# Reading a Nanobody Interface, One Mutation at a Time

Let's begin with the chemical problem. Our target is a DUF4222 domain-containing protein from the TACK group of archaea, and the sequence here may be only one domain of it.

Target sequence: MPRAPQSFTVRDVIVEIVEVMEHRTFTGQREYLVAYRIRDGRFISPVAHFICRSEQEFRRRLNEVVDHYYTLKPMLRGR

The site is mostly strand, with a helix at one edge, and its chemistry is mixed. The target offers nonpolar side chains such as Met21, Leu33 and Ile51, an exposed aromatic in Phe26, and histidines at 23 and 49. Threaded among them are charges of both signs: Glu19, Glu22, Glu31 and Glu57 on one side of the ledger, Arg24, Arg37, Arg53 and Arg61 on the other. A binder has to cover the greasy patches without stranding a charge or crowding one against its like.

The binder is a nanobody, a single antibody domain that makes contact through three loops, CDR1 to CDR3, and here through part of its framework too.

Starting nanobody: QVQLQESGGGLVQAGGSLRLSCAASGSTSGIIRMGWYRQAPGKEREFVAGIFSDGRTSYADSVKGRFTISRDNDTVYLQMNSLKPEDTAVYYCAAIVRRRSSGSTVTSYWGQGTQVTVSS

Computed backbone of the complex, before any changes:
């Protein structure tokens, strides 16, 4: 699993990992709560969170949050 | 859905102590984690401490041994001891809510922040 601090370039933005926290569900299943922000040039997003259970799922979540950012970018930045 | 109210910030001399509180209200049954982040002027918001609903705690390296997070029902506390000028920041409470008991989707809620100023 990735650890904070660590950064990932996805498409044209940087996802900065603010904190990675191990968490167990009530059924005892291990998962990780990830705090991140997106840096796009001078723009820095608020800190947000996602959950993942493996390194493969972590990569999937990174792509998802970046794809979501791009759908919102025109509204947030006037494009 | 979830509202967070911080309190306990203020001005304190280096070496002193403060105790922050964060009360959660609203639809709190899905909260899986509450915690504290901080943001100093000109810097990015950073993680400070967190407590999961099962009681497990975690701390940023910069505050280990000095700060203690604790929980009483839907209120979390941050006991800050041996404060340093570099601890000066606005401290934000965060609550992480799982939308479905078996799912991996979460929503983050934030308080308005409370100022902590540590003078040398």
């Amino acid at each position: 699993m990735p650890r904070a601090p660590q950064s990932f370039t996805v498409r044209d933005v940087i996802v900065e990992i603010v904190e990675v926290m191990e968490h167990r569900t009530f059924t005892g299943q291990r998962e990780y709560l990830v705090a991140y922000r997106i840096r796009d040039g001078r723009f820095i997003s608020p800190v947000a969170h996602f959950i993942c259970r493996s390194e493969q799922e972590f990569r999937r979540r990174l792509n998802e949050v970046v794809d979501h950012y791009y759908t919102l970018k025109p509204m947030l930045r006037g494009r | 859905q979830v509202q967070l109210q911080e309190s306990g910030g203020g001005l304190v001399q280096a070496g002193g102590s403060l105790r922050l509180s964060c009360a959660a209200s609203g639809s709190t049954s899905g909260i899986i984690r509450m915690g504290w982040y901080r943001q100093a002027p000109g810097k990015e918001r950073e993680f400070v401490a967190g407590i999961f609903s099962d009681g497990r705690t975690s701390y940023a390296d910069s505050v280990k041994g000095r700060f203690t997070i604790s929980r009483d029902n839907d209120t979390v506390y941050l006991q800050m001891n041996s404060l340093k000028p570099e601890d000066t920041a606005v401290y934000y409470c965060a609550a992480i809510v799982r939308r479905r008991s078996s799912g991996s989707t979460v929503t983050s809620y934030w308080g308005q922040g409370t100022q902590v100023t540590v003078s040398s």

Residues are numbered sequentially along each chain, not by an antibody scheme. Every structure and every binding effect discussed here is computed; nothing has been measured at the bench. Each trial changes the best design so far, which I'll call the reference. Try to guess each outcome as the mutation is announced.

## Trial 1: Ile32Asn

Our first mutation is Ile32Asn, in CDR1. Predicted binding is far weaker, and the reference stays as it is. In the reference, the binder's Ile32 only grazes target His23 and Ile51. With asparagine, the model finds no dependable placement, so there are no new contacts to compare. Swapping a nonpolar side chain for a polar one may be the trouble, but the light contacts alone don't explain so large a loss.

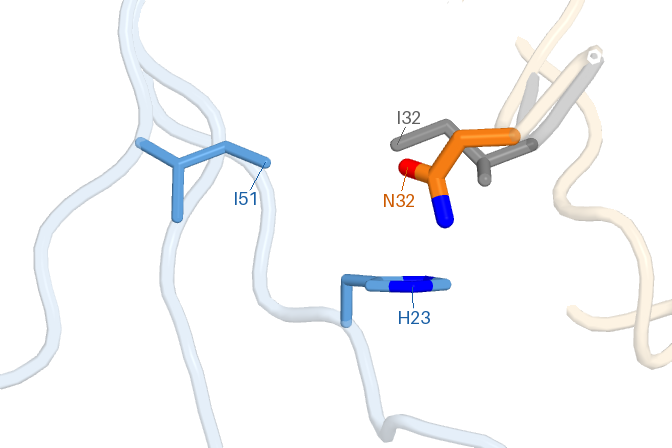
Close-up of Ile32Asn, with the old side chain in gray, the new one in orange, and target His23 and Ile51 in blue. Here and below, any dashes link polar atoms that lie close in one sampled model; some don't hold up in repeat predictions, and the text doesn't count them.

## Trial 2: Arg98Leu

Next comes Arg98Leu, in CDR3. This one is predicted to bind worse, so it is set aside. The binder's Arg98 forms a salt bridge with target Glu31 and a hydrogen bond with target His23, though it also sits near the like charge of target Arg53. Leu98 rests against target Ile51 instead. The binder's Arg100 picks up a salt bridge to Glu31, while Phe52 loses target Leu33 and Ser104 loses target Ile51. Leucine carries no charge to answer Glu31, which probably contributes to the loss.

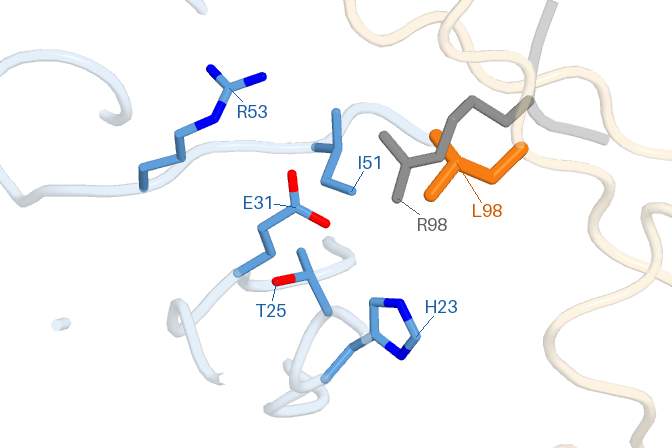
Close-up of Arg98Leu with target His23, Thr25, Glu31, Ile51 and Arg53.

## Trial 3: Arg56Tyr

In CDR2, the mutation is Arg56Tyr. Predicted binding is about level with the reference, which therefore stands. The binder's Arg56 has a salt bridge with target Glu22 but lies close to target Arg24, a like charge. Tyr56 merely brushes Glu22, and the neighboring Phe52 loses its contact with Glu22 as well. One reading is that losing the attraction and losing the repulsion roughly cancel.

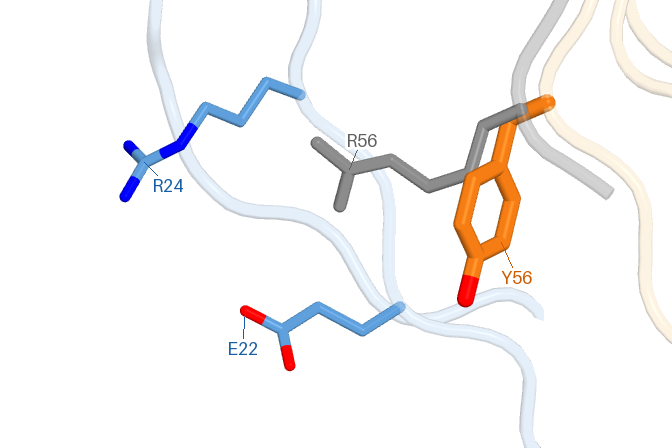
Close-up of Arg56Tyr with target Glu22 and Arg24.

## Trial 4: Ser108Arg

Back in CDR3, we try Ser108Arg. It falls far behind in the prediction, and the reference is unchanged. The binder's Ser108 is a small residue with a hydrogen bond to target His49. Once arginine replaces it, the model offers no pose worth trusting, so the new contacts can't be read. Arginine is much larger and charged, and this spot may simply have no room for it.

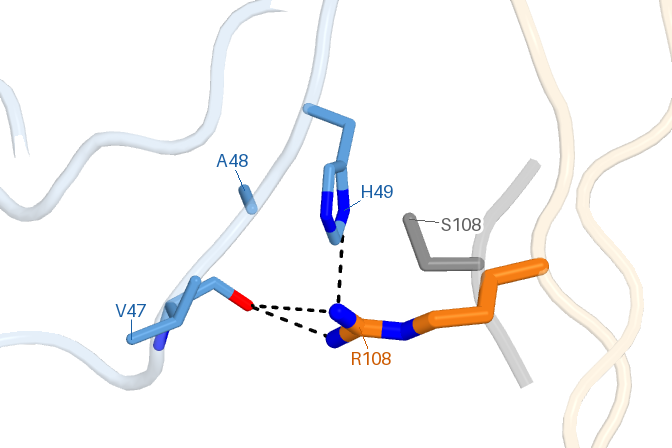
Close-up of Ser108Arg with target Val47, Ala48 and His49.

## Trial 5: Ser102Arg, Ser104Asn and Ser108Met

Now three CDR3 mutations arrive together: Ser102Arg, Ser104Asn and Ser108Met. Predicted binding is far weaker, and none of the three is kept. Before the change, the binder's Ser102 lightly touches target Arg53, Ser104 meets target Ile51 and hydrogen-bonds to target Arg61, and Ser108 hydrogen-bonds to target His49. Afterward, no reliable placement emerges for any of them. An arginine facing target Arg53 could be unwelcome, but this trial can't say which mutation does the damage.

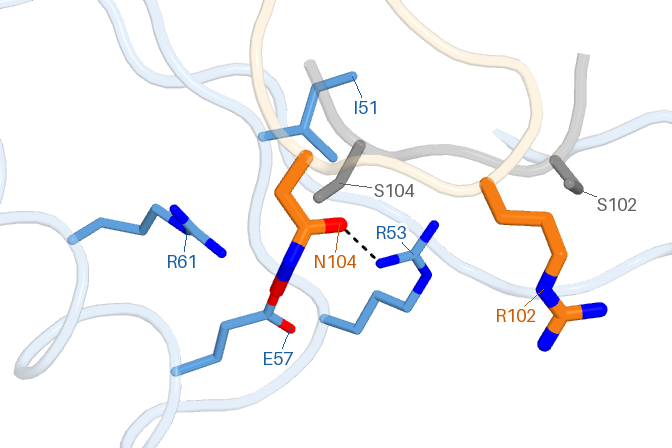
Close-up of Ser104Asn and Ser102Arg with target Ile51, Arg53, Glu57 and Arg61.

## Trial 6: Ser104Tyr

Here position 104 changes alone, by Ser104Tyr. The prediction shows no real difference, so serine remains in the reference. The binder's Ser104 touches target Ile51 and hydrogen-bonds to target Arg61. Tyr104 lies against both residues, and its backbone pairs with the backbone of Ile51. Elsewhere, the binder's Phe52 loses target Glu22. The larger ring gains surface but gives up the hydrogen bond to Arg61, and the two may balance.

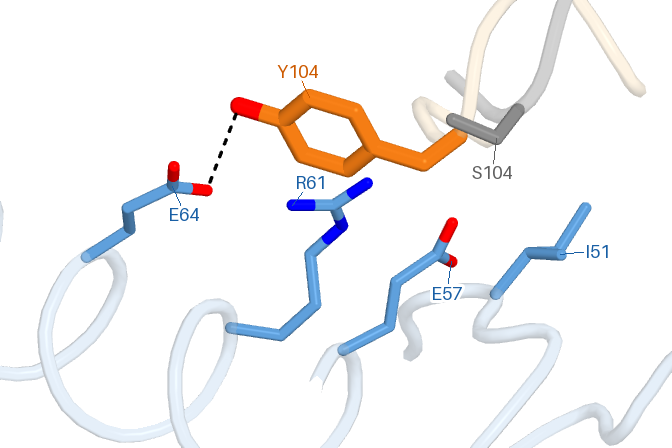
Close-up of Ser104Tyr with target Ile51, Glu57, Arg61 and Glu64.

## Trial 7: Phe52Met

We move to CDR2 for Phe52Met. Predicted binding is essentially unchanged, and phenylalanine stays. The binder's Phe52 reaches target Met21, Glu22, His23 and Leu33; Met52 keeps only Met21 and His23. Since methionine is also nonpolar, it may preserve enough of the greasy contact to hold level despite the smaller footprint.

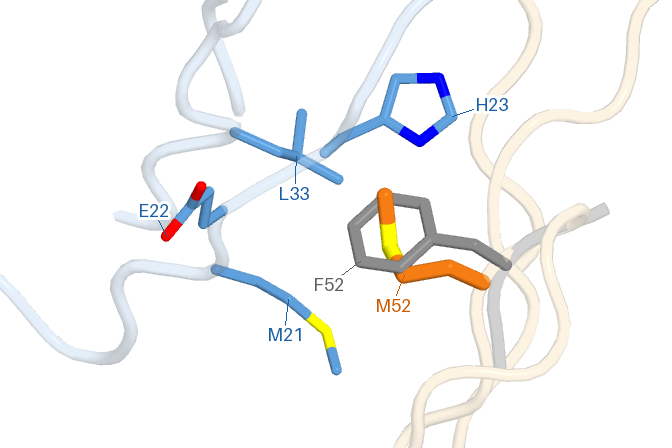
Close-up of Phe52Met with target Met21, Glu22, His23 and Leu33.

## Trial 8: Asp54Thr

Two positions along in CDR2, the mutation is Asp54Thr. It comes out ahead in the prediction, so Thr54 is carried forward in a new reference. The binder's Asp54 has only a faint contact with target Arg24, while Thr54 settles against target Phe26. The binder's Ser58 also gains target Met21, Phe52 loses target Glu22, and Arg56 is no longer crowded by Arg24. An uncharged side chain with a methyl group plausibly suits an aromatic neighbor better than a carboxylate does.

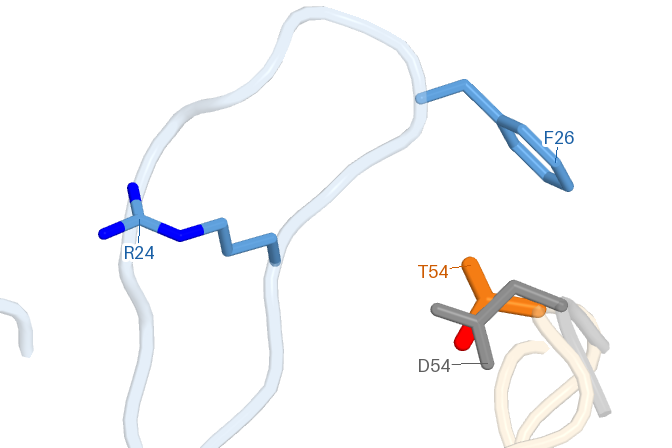
Close-up of Asp54Thr with target Arg24 and Phe26.

## Trial 9: Ser104Ala

With Thr54 in place, we return to position 104 for Ser104Ala. The predicted effect is negligible, and the reference keeps its serine. Ala104 still touches target Ile51 but can't make the side-chain hydrogen bond that the binder's Ser104 has with target Arg61. In this setting, that bond appears to be worth little.

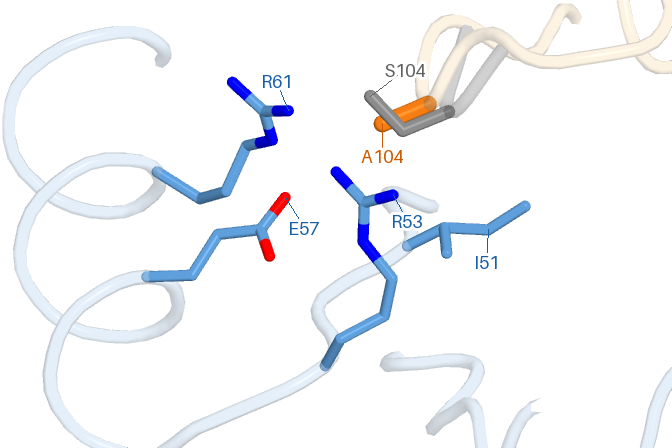
Close-up of Ser104Ala with target Ile51, Arg53, Glu57 and Arg61.

## Trial 10: Phe52Tyr

The mutation is Phe52Tyr, one hydroxyl added to the ring. It is predicted to bind far worse, and Phe52 remains. Yet Tyr52 keeps every contact the binder's Phe52 has, with target Met21, His23 and Leu33, and its side chain adds a hydrogen bond to the backbone of Met21. Nearby, the binder's Arg33 loses a salt bridge with target Glu19, and Ser58 loses Met21. The added polarity may be costly in a nonpolar spot, but the contacts don't account for a drop this large.

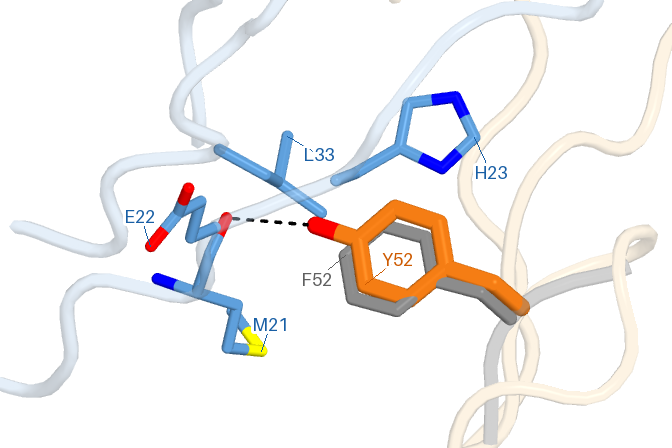
Close-up of Phe52Tyr with target Met21, Glu22, His23 and Leu33.

## Trial 11: Arg98His

We revisit position 98, this time with Arg98His. The result is a predicted loss, and arginine stays. The binder's Arg98 holds its salt bridge with target Glu31 while sitting near target Arg53. His98 leans on target Ile51 instead, just as leucine did, and the salt bridge disappears. Both replacements fit the same inference: a firm positive charge opposite Glu31 is worth more here than contact with Ile51.

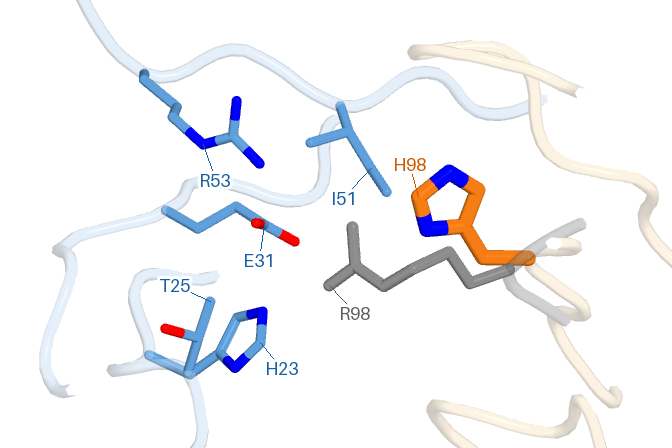
Close-up of Arg98His with target His23, Thr25, Glu31, Ile51 and Arg53.

## Trial 12: Thr54Glu

Now the newly adopted threonine is tested by Thr54Glu. Predicted binding drops sharply, and Thr54 is retained. The whole binder sits differently on the target, so the comparison is not like for like. The binder's Thr54 touches target Phe26, whereas Glu54 lands beside target Ala48 and His49, with hydrogen bonds to the side chain and backbone of His49. New hydrogen bonds don't rescue the design; a charged side chain may be a poor partner for Phe26.

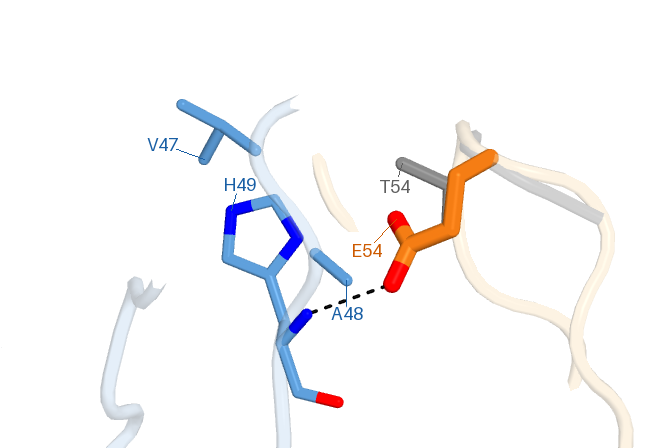
Close-up of Thr54Glu, with the old binder laid onto the new pose, and target Val47, Ala48 and His49.

## Trial 13: Ser104Trp

Position 104 comes up again with the largest side chain of all, Ser104Trp. The prediction puts it level with the reference, and serine stays. Trp104 lies against target Ile51 and Arg61, with a backbone-to-backbone hydrogen bond to Ile51, replacing the hydrogen bond from the binder's Ser104 to Arg61. The binder's Val106 loses target Phe50. As with tyrosine, extra aromatic surface seems to buy nothing net, perhaps because this edge of the site is partly polar.

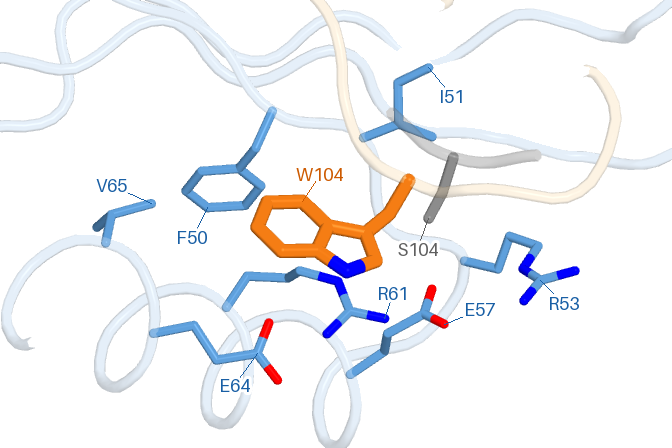
Close-up of Ser104Trp with target Phe50, Ile51, Arg53, Glu57, Arg61, Glu64 and Val65.

## Trial 14: Arg33Tyr

In CDR1, we make the mutation Arg33Tyr. It is predicted to boost binding, and Tyr33 joins Thr54 in the new reference. The binder's Arg33 has a salt bridge with target Glu19 and a contact with target Leu33; Tyr33 gives up the salt bridge, keeps Leu33 and adds target Met21. The binder's Thr54 gains target Thr25, while its Glu44 loses salt bridges with target Arg37 and Arg39 and moves away from target Glu16. An uncharged aromatic ring likely suits the nonpolar pair better.

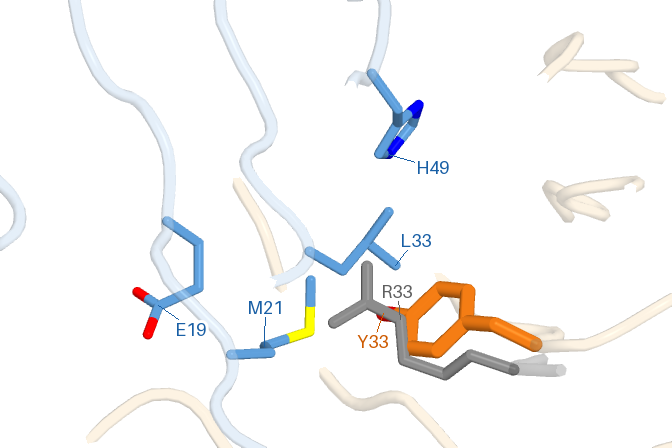
Close-up of Arg33Tyr with target Glu19, Met21, Leu33 and His49.

## Trial 15: Gly103Pro

Next is Gly103Pro, in CDR3. Predicted binding holds steady, and glycine is kept. The binder's Gly103 makes only passing contact with target Arg53, and Pro103 makes no lasting contact at all. The binder's Ser58 loses target Met21, and Ser104 loses target Ile51. So little rests on position 103 that a near-neutral result is unsurprising.

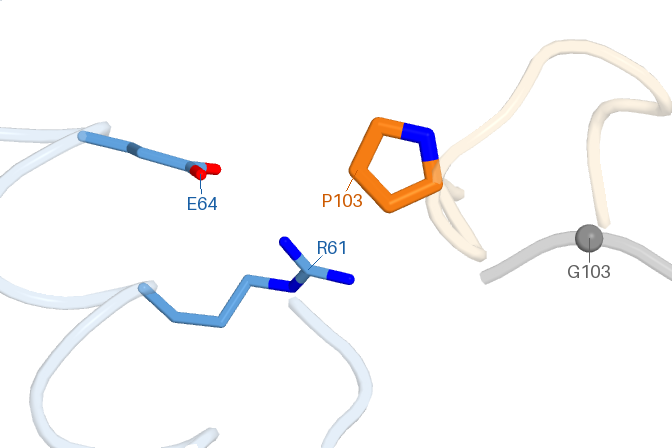
Close-up of Gly103Pro, with the old binder laid onto the new pose, and target Arg61 and Glu64.

## Trial 16: Ser53Val

In CDR2, the mutation is Ser53Val. There is no meaningful predicted change, and serine stays. The binder's Ser53 scarcely meets target Phe26; Val53 makes fuller contact with it, but the binder's Ser58 lets go of target Met21. The nonpolar gain and loss may offset each other.

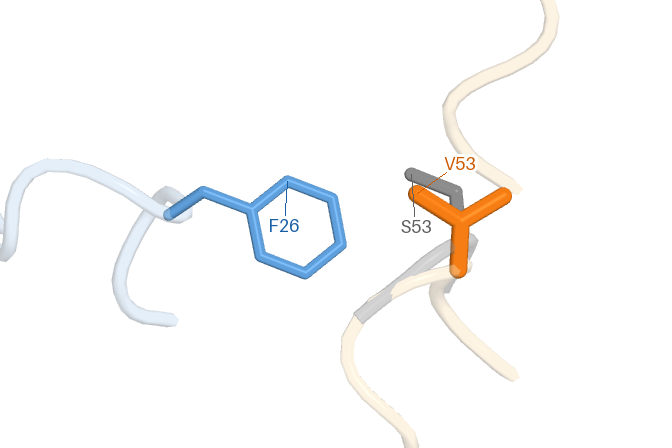
Close-up of Ser53Val with target Phe26.

## Trial 17: Ser53Asn, Ser104Thr and Ser108Asp

Three mutations come as a set: Ser53Asn, Ser104Thr and Ser108Asp. The set comes out ahead in the prediction, and all three enter the new reference beside Tyr33 and Thr54. The binder's Asn53 now rests against target Phe26. Thr104 keeps target Ile51 and the hydrogen bonds to target Glu57 and Arg61, adding contact with target Arg53 and a backbone hydrogen bond to Arg61. Asp108 trades serine's hydrogen bond with target His49 for one to that residue's backbone, and touches target Ala48. Elsewhere, the binder's Tyr37 loses target Ala35 and Val106 loses His49. The gain belongs to the set; no single mutation can claim it.

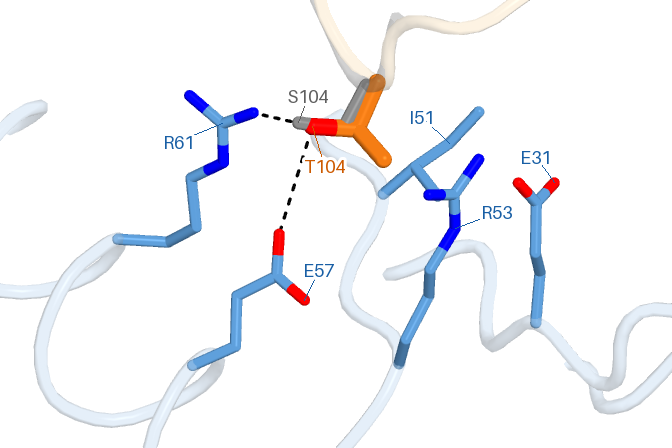
Close-up of Ser104Thr with target Glu31, Ile51, Arg53, Glu57 and Arg61.

## Trial 18: Thr54Asp, Ser102Gly and Asp108Ser

Another trio follows: Thr54Asp, Ser102Gly and Asp108Ser. It is predicted to diminish binding severely, and the reference holds. The binder's Asp54 loses target Thr25 and Phe26, and only skims target His23 and Arg24. Gly102 gains a backbone hydrogen bond to target Arg53, and Ser108 returns to hydrogen-bonding with target His49. The binder's Asn53 also leaves Phe26, and Trp110 loses its hydrogen bond to the backbone of target Val47. Losing contact around Phe26 may contribute, but the three effects can't be separated.

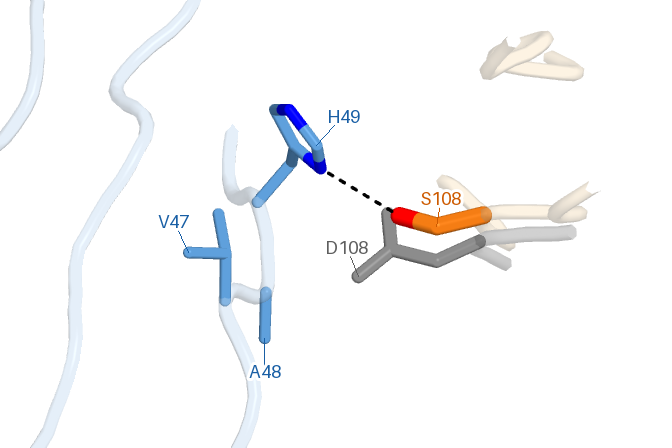
Close-up of Asp108Ser with target Val47, Ala48 and His49.

## Trial 19: Phe52Pro, Val106Ile and Asp108Ser

The last set is Phe52Pro, Val106Ile and Asp108Ser. Predicted binding is weaker, and nothing is carried forward. The binder's Pro52 keeps target His23 but loses Met21 and Leu33. Ile106 widens its contact from target Ile51 to include His49 and Phe50, while Ser108 gives up the backbone hydrogen bond to His49. The binder's Asn53 again loses target Phe26. Proline's smaller nonpolar surface may hurt, though the trial doesn't isolate it.

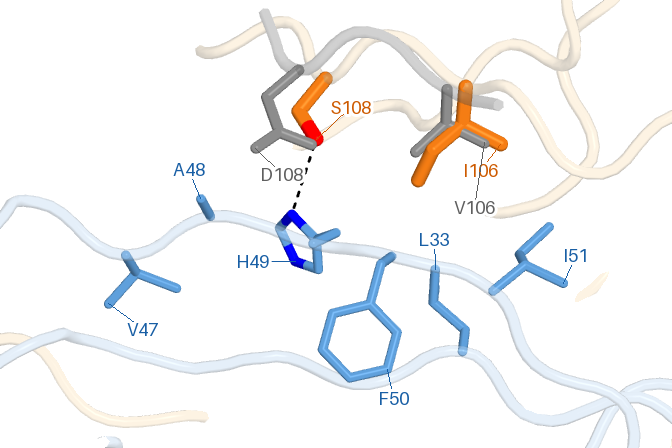
Close-up of Val106Ile and Asp108Ser with target Leu33, Val47, Ala48, His49, Phe50 and Ile51.

## The design we end with

The overall best is the design from Trial 17, carrying Tyr33, Asn53, Thr54, Thr104 and Asp108. It is predicted to bind far better than the starting nanobody.

Final nanobody: QVQLQESGGGLVQAGGSLRLSCAASGSTSGIIYMGWYRQAPGKEREFVAGIFNTGRTSYADSVKGRFTISRDNDTVYLQMNSLKPEDTAVYYCAAIVRRRSSGTTVTDYWGQGTQVTVSS

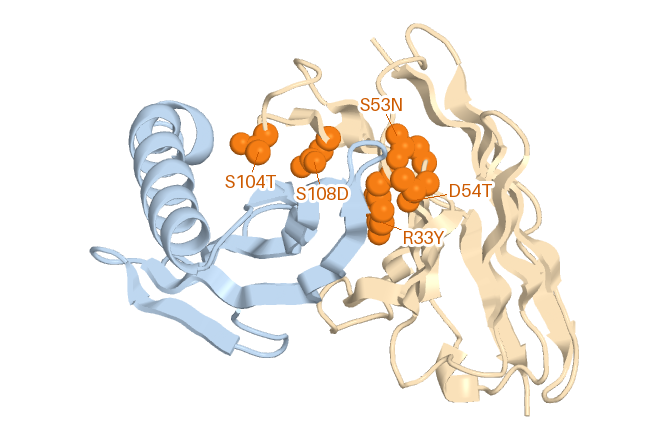
The whole final complex, with the target in pale blue, the binder in pale orange, and the side chains that differ from the start as orange spheres.

## What this target wants from a binder

The predictions favor a nonpolar center with a few well-placed polar contacts. At binder position 33, they favor an aromatic tyrosine over arginine, against target Met21 and Leu33. At 52, phenylalanine and methionine come out level, tyrosine does far worse, and proline appears only in a losing set. Position 54 favors threonine near target Phe26; glutamate there is strongly disfavored, and aspartate trails.

Position 98 wants arginine, opposite target Glu31, since both leucine and histidine lose ground. Not every charge matters equally: the salt bridges at 33 and 56 can go without a predicted loss. Position 32 favors isoleucine over asparagine, for reasons the contacts leave open.

Position 104 is tolerant, with alanine, tyrosine and tryptophan all matching serine; threonine is in the final design, but its own share is unknown. The same doubt covers asparagine at 53 and aspartate at 108, though arginine at 108 is clearly disfavored. The framework contacts from Tyr37, Glu44, Arg45, Phe47 and Trp110 are never tested, so their worth stays open. What to avoid, then, is a charge facing Phe26, a lost charge opposite Glu31, and bulk forced in at 108.